The target is a host attachment protein from Hydrogenophaga sp.

Target sequence: MRKQWILVANGSRARFFCRDGVGDPLVALETMDGPEACTRGNALQRDHPFAHELAQRLEEGVVDGEYETFWLIASSPLLNEIQHCLNRGVDYRLKWTHDADFTSLDAGTLERRLRELRELHEPGMPVH

Starting minibinder sequence: SEEEAIRAALTFRRFLVGILEDAKEKGFSPEATAAELKRIMGRFKKRVRSPLFIEVIKEQKKAFRKYFGDNGAILKAFDDFFKTAKKRLKEVAQ

Predicted starting complex, target first:
Amino acid sequence: MRKQWILVANGSRARFFCRDGVGDPLVALETMDGPEACTRGNALQRDHPFAHELAQRLEEGVVDGEYETFWLIASSPLLNEIQHCLNRGVDYRLKWTHDADFTSLDAGTLERRLRELRELHEPGMPVH
Amino acid sequence: SEEEAIRAALTFRRFLVGILEDAKEKGFSPEATAAELKRIMGRFKKRVRSPLFIEVIKEQKKAFRKYFGDNGAILKAFDDFFKTAKKRLKEVAQ
């Protein structure tokens, strides 16, 4: 059985969902909150610490065999920040992206929104 | 399952190929490359359940040696993980 992950995120929060394949029901897995920024005084912080944390969680999932493919829905600039943090062992499993903040949607509503955007056969994001 | 164990070895191979490609394209030092190798190998330690891991380690050691030469840190990373992989495979064979 091949599992898919759906990651929805904004700058402060990420939620992970899974399903056995496209068309199966989404199940909520976990939530991650962005790191606290209080240690960033004097601008000596690492760039994009939340994006790095999410990239490491995605890598852990690949290594542990928890998913085969994943979709990424995140608001800008986090969407691009996450993608730039992915090493090649993770990146090839990313099959679709969408620039939006869906972090407040429940699994059923998220599934409906993703279906509407994809129309079951859409290979990429809508242009408007 | 045996299929899952084989998939883990192939996944491991893809990570290592990616590390070498990044080193070639971005000019990473052997020391930085060895650190990334050790980090990824550490993540895979508990997933070593197929003899295919041994073949991947041998193949990739040759590839990294071809590019970096006889760099001590890189070769030690591979030799240490080879020992770990052999030990894990004996445990699984029971």

Every structure and every effect on binding described here was predicted by computation, and none was measured.

## Trial 1

E25L+R39L replaced two charged binder residues with leucine. E25, in helix 1, had formed a salt bridge with target R88, and R39, in helix 2, another with target E59. The variant was strongly disfavored by the calculation, and the starting design remained the running best. No reliable binding pose emerged, plausibly because leucine could replace neither charge pair.

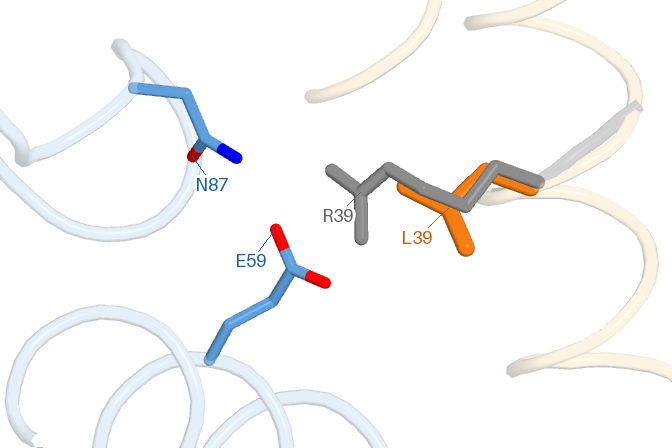
R39L overlaid on the earlier pose near target E59 and N87, with the old side chain gray, the new one orange and target residues blue. Here and below, any dashes link polar atoms that lie close in one sampled model; the text goes by what most predictions agree on, which may be fewer bonds.

## Trial 2

R14W+F15R changed neighbors in helix 1. R14 had rested against target Y92, while F15 lay across target E59, V62, V63, N87, G89 and V90. The result was a much poorer predicted binder, with no dependable placement on the target. Putting a charge on that partly hydrophobic patch was probably costly, although the tryptophan may have contributed.

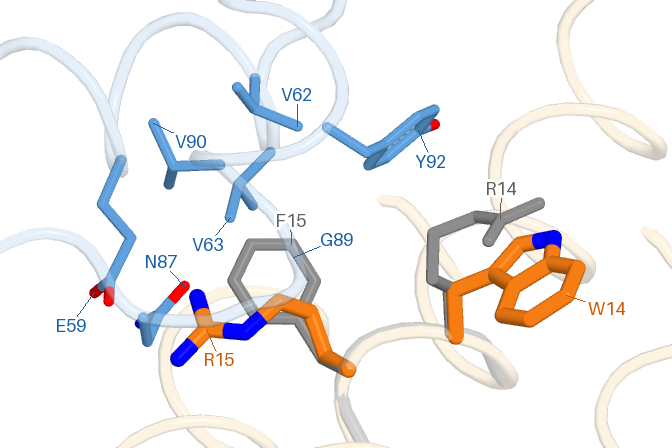
R14W+F15R overlaid on the earlier pose, with target V62, V63, V90 and Y92.

## Trial 3

R39E+R47H removed two arginines from helix 2, the first paired with target E59 and the second lying against target D64. This was predicted to be highly deleterious, and the docking became uncertain. Glutamate likely turned attraction to E59 into repulsion, while the shorter, mostly neutral histidine would offer D64 less than arginine had.

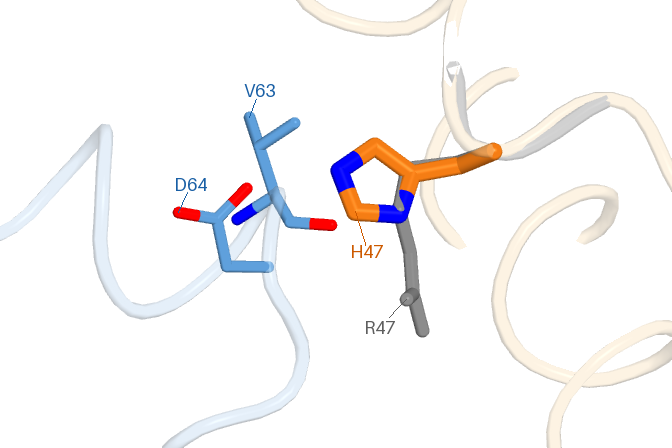
R47H overlaid on the earlier pose, beside target V63 and D64.

## Trial 4

F15H+R39Q altered the ring on the target's valine patch and the salt-bridge partner of target E59. The pair was predicted to destabilize the complex severely, leaving no trustworthy pose. Histidine is smaller and more polar than phenylalanine, and glutamine lacks arginine's charge, so either could have been responsible.

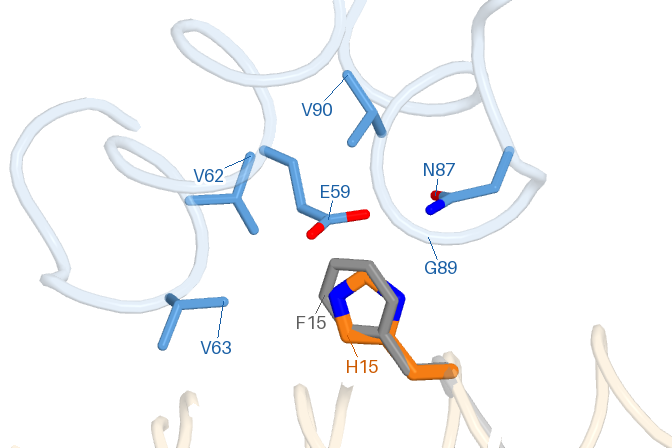
F15H overlaid on the earlier pose, among target E59, V62, V63 and V90.

## Trial 5

T11I+F44W enlarged a residue in each of the first two helices. T11 had hydrogen-bonded to target R93, and F44 had contacted target V63. The variant was expected to be a weaker binder. I11 only grazed target V62 and R93, and W44 still met V63, but binder F15 lost contact with V63 and binder R47 with target D64. The missing hydroxyl or a shift caused by the larger ring might explain the decline.

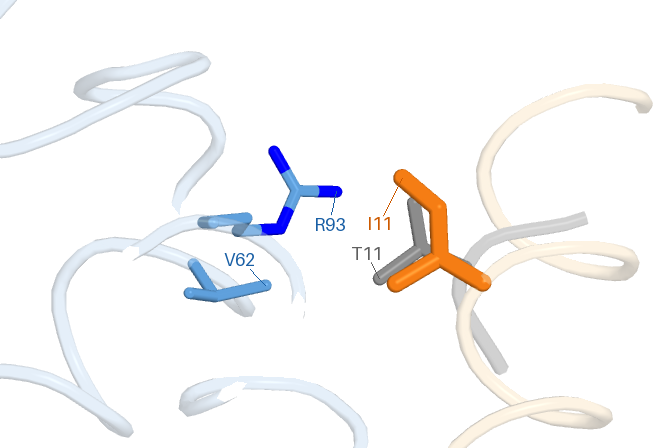
T11I near target V62 and R93.

## Trial 6

R39Y+F44Y placed tyrosines in helix 2, where R39 had paired with target E59 and F44 had touched target V63. The calculation disfavored this heavily and gave no convincing arrangement of the two proteins. Likely costs were the lost positive charge and a new polar hydroxyl near a hydrophobic valine.

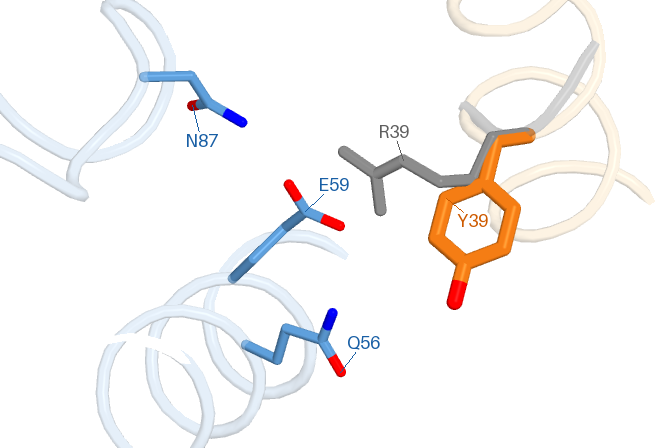
R39Y overlaid on the earlier pose, near target Q56, E59 and N87.

## Trial 7

T11D+F15K introduced charges into helix 1, replacing the hydrogen-bond partner of target R93 and the ring over the target's valines. A far weaker binder was expected, and its position could not be settled. Aspartate might in principle have paired with R93, but lysine was probably a poor cover for the nonpolar surface.

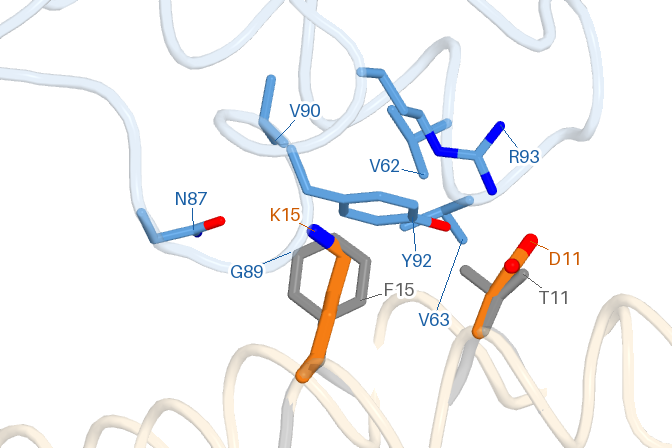
T11D+F15K overlaid on the earlier pose, with target V62, V63, V90 and R93.

## Trial 8

F15V+R47V shortened the side chains that had touched the target's valine patch and target D64. The substitutions were predicted to be very deleterious, with no credible pose. Valine kept position 15 hydrophobic but probably could not span the patch, and its branching near the backbone also suits helices poorly.

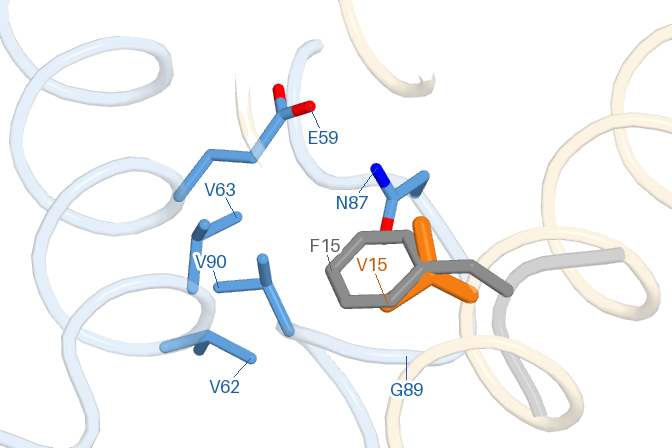
F15V with target E59, V62, V63 and V90.

## Trial 9

F15L+R47P revisited the same positions, with F15 on the target's valines and R47 against target D64. This was a much poorer predicted binder, and no binding mode could be assigned with confidence. Proline lacks the backbone NH needed for helical hydrogen bonding and may have distorted helix 2, so leucine could not be judged separately.

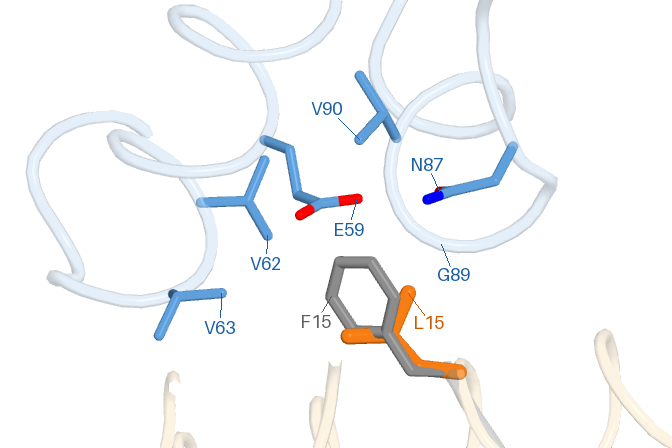
F15L overlaid on the earlier pose, facing target V62, V63 and V90.

## Trial 10

A8S+K66D changed residues in helices 1 and 3, neither of which had persistently touched the target. The variant was favored by the calculation and became the running best, carrying both substitutions forward. Neither new residue made a lasting target contact, so direct interactions did not explain the gain. An indirect effect on the binder's fold or charge was possible.

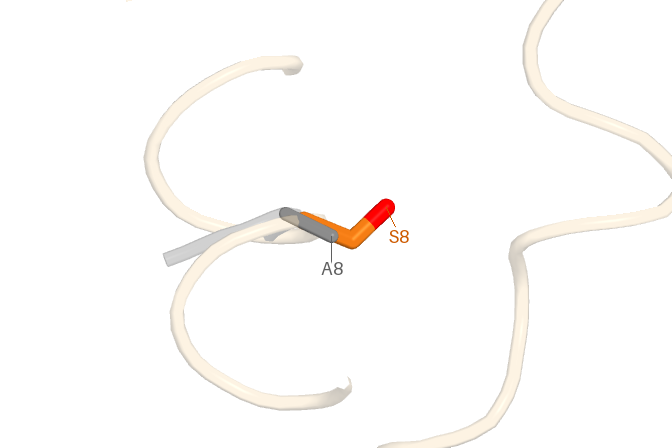
A8S, with no target residue close enough to be drawn.

## Trial 11

E21L+F82Y removed a helix 1 glutamate that had both leaned on target R88 and formed a salt bridge with it, and added a hydroxyl to F82, a helix 4 residue without stable target contacts. Relative to the new running best, this was predicted to destabilize the complex greatly. The pose became unreliable, perhaps through loss of the R88 charge pair, though tyrosine could also have disturbed the binder's own packing.

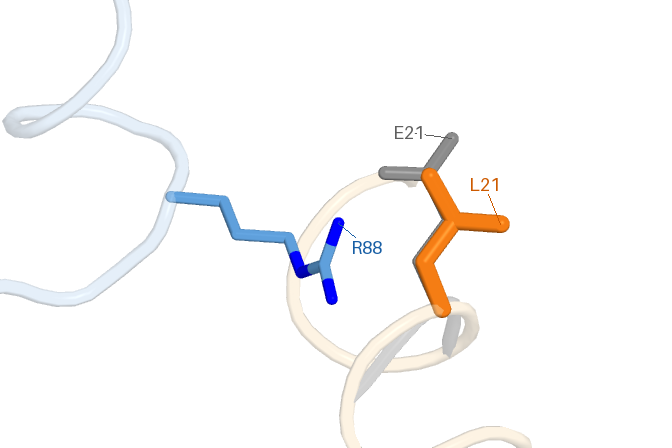
E21L overlaid on the earlier pose, beside target R88.

## Trial 12

F15L+E25M changed the ring on the target's valine patch and another salt-bridge partner of target R88. The variant was expected to be a much weaker binder and found no well-defined pose. Leucine thus fared badly even without the proline, suggesting that a flat ring mattered, but the loss of charge at position 25 again clouded the comparison.

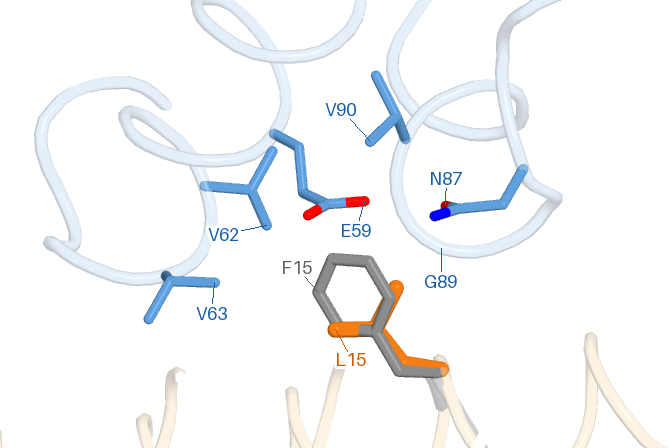
F15L overlaid on the earlier pose, near target V62, N87, G89 and V90.

## Trial 13

R14E+L52K reversed the charge of R14, which in the running best had packed against target Y92 and hydrogen-bonded to it, and changed L52, a helix 3 residue with no regular target contact. The pair was predicted to be beneficial, and both substitutions joined the running best.

E14 formed a salt bridge with target R93, while K52 had no persistent partner on the target. Binder F15 lost its contact with target V63, and binder R47 lost a salt bridge it had by then formed with target D64. The new pairing with R93 plausibly outweighed these losses, although a contribution from K52 could not be excluded.

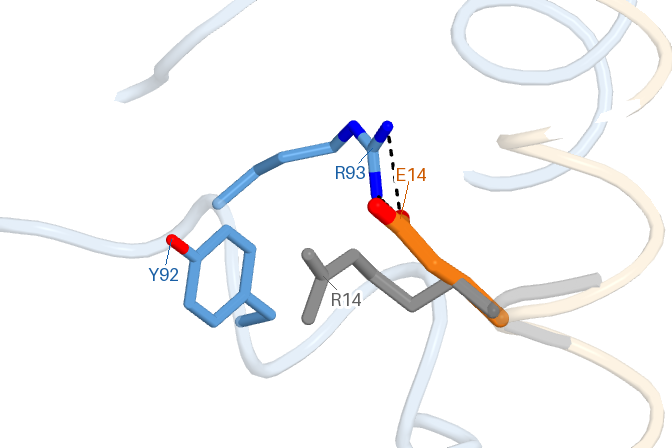
R14E with target Y92 and R93.

## Trial 14

E14R+R43D undid the pairing with target R93 and reversed a charge in helix 2. R43 had hydrogen-bonded to target Q56, packed against target E59 and V63, and formed a salt bridge with E59. The calculation strongly disfavored the variant and could not place it reliably. Because earlier designs had docked with R14, the likelier cause was D43, a short acid facing an acidic target helix.

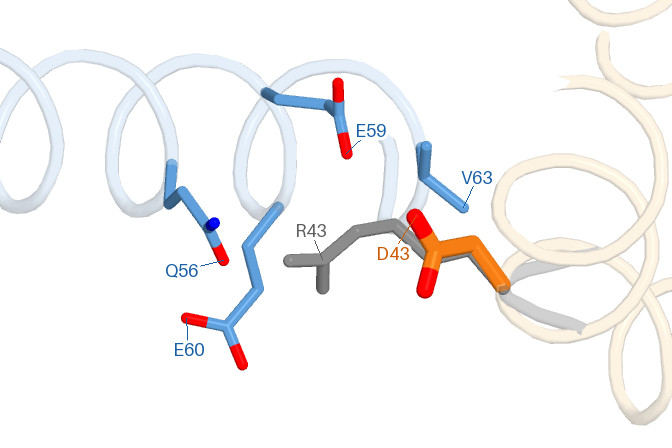
R43D overlaid on the earlier pose, with target Q56, E59, E60 and V63.

## Trial 15

F15H+E25V replaced the ring lying on target E59, V62, N87, G89 and V90, along with a glutamate paired with target R88. The outcome was a far poorer predicted binder whose pose was uncertain. As in trial 12, nonpolar packing and a salt bridge were probably compromised together.

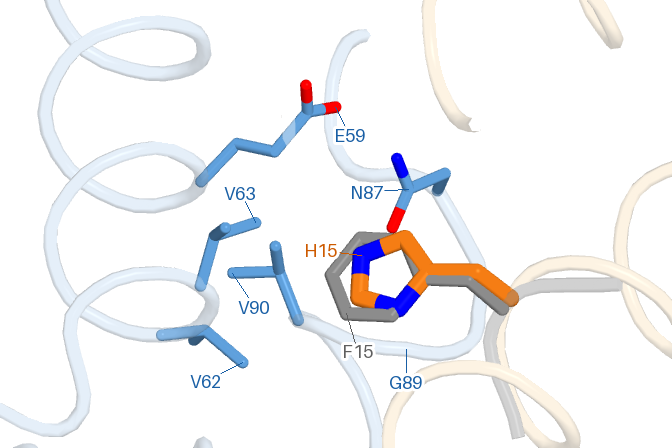
F15H among target E59, V62, N87 and V90.

## Trial 16

A5G+R39K changed a helix 1 alanine with no sustained target contact and exchanged the arginine paired with target E59 for lysine. These substitutions were predicted to be strongly deleterious. Yet K39 kept the salt bridge and G5 made no lasting target contact, while binder F15 regained target V63 and binder D22 stopped packing against target R88. Such modest changes did not account for so large a decline. Glycine may have loosened the helix, or lysine may have been an inadequate substitute for arginine's broad, flat charged group.

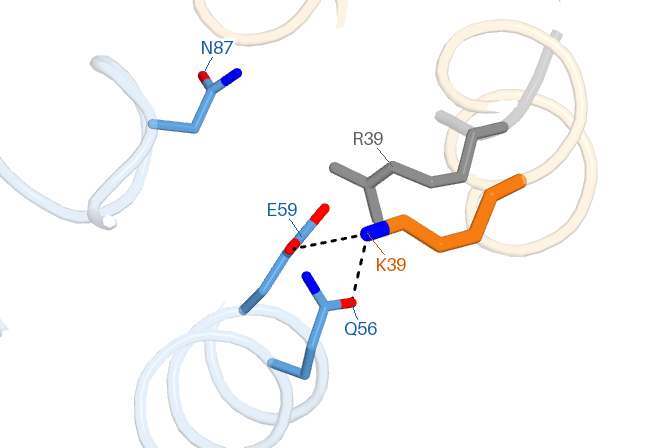
R39K near target Q56, E59 and N87.

## Trial 17

G18D+R39G added a side chain in helix 1, where G18 had only brushed target R88, and removed the one paired with target E59. The variant was expected to be a far weaker binder, and no secure pose was found. Aspartate may have crowded a close approach to the target, while glycine gave up a salt bridge and could have weakened helix 2.

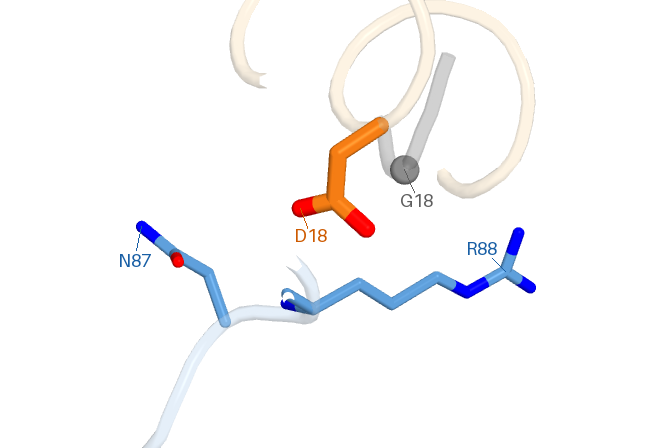
G18D beside target N87 and R88.

## Trial 18

T11W+F15M enlarged T11, by now only in glancing contact with target V62 and R93, and replaced the ring on the target's valine patch with a flexible chain. The calculation disfavored the pair by a wide margin.

W11 packed against target V62, G65, E68 and R93, while M15 retained target E59, N87, G89 and V90 but lost V62. Binder I40 gained contact with target E59, and binder R43 and R47 formed salt bridges with target E60 and D64, respectively. Added contacts therefore did not guarantee a better prediction. Methionine may have fitted the patch less well, or tryptophan may have shifted the binder.

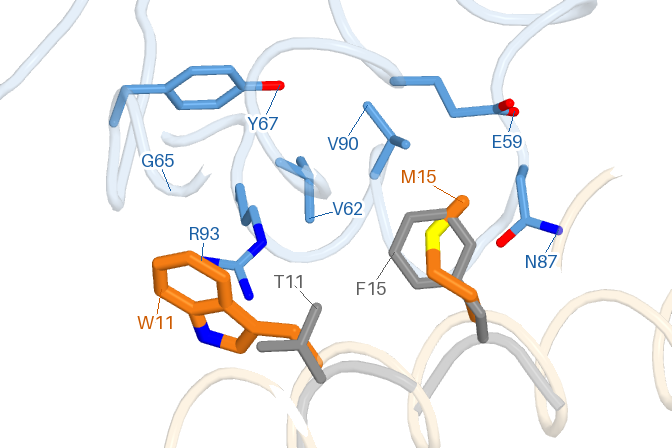
T11W+F15M with target E59, V62, G65, V90 and R93.

## The final design

The overall best came from trial 13 and carried A8S+R14E+L52K+K66D. It was a much better predicted binder than the starting design, with a confidently modelled interface.

Final sequence: SEEEAIRSALTFREFLVGILEDAKEKGFSPEATAAELKRIMGRFKKRVRSPKFIEVIKEQKKAFRDYFGDNGAILKAFDDFFKTAKKRLKEVAQ

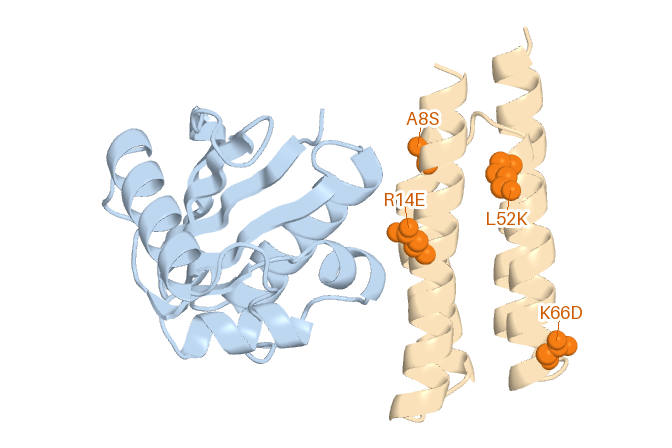
The final complex, with the target pale blue, the binder pale orange and side chains that differ from the start as orange spheres.

## What this target wants

The predictions favored a phenylalanine flanked by complementary charges. Binder F15 covered the patch around target V62, G89 and V90, and binder F44 covered target V63. Every variant that replaced F15, whether with a charged, polar or aliphatic residue, was strongly disfavored.

Toward the target's arginines, the predictions favored acids on helix 1: E21, D22 and E25 for target R88, and E14 for target R93. Toward the target's acidic helix, they favored arginines on helix 2: R39 and R43 for target E59 and, less certainly, R47 beside target D64. Even the variant with lysine at position 39 fared badly.

The calculations argued against neutralizing or reversing these charges, enlarging positions 11 and 44, and introducing glycine or proline into the binding helices. Since substitutions always came in pairs, these preferences remain inferences, best supported at the repeatedly tested F15 and R39.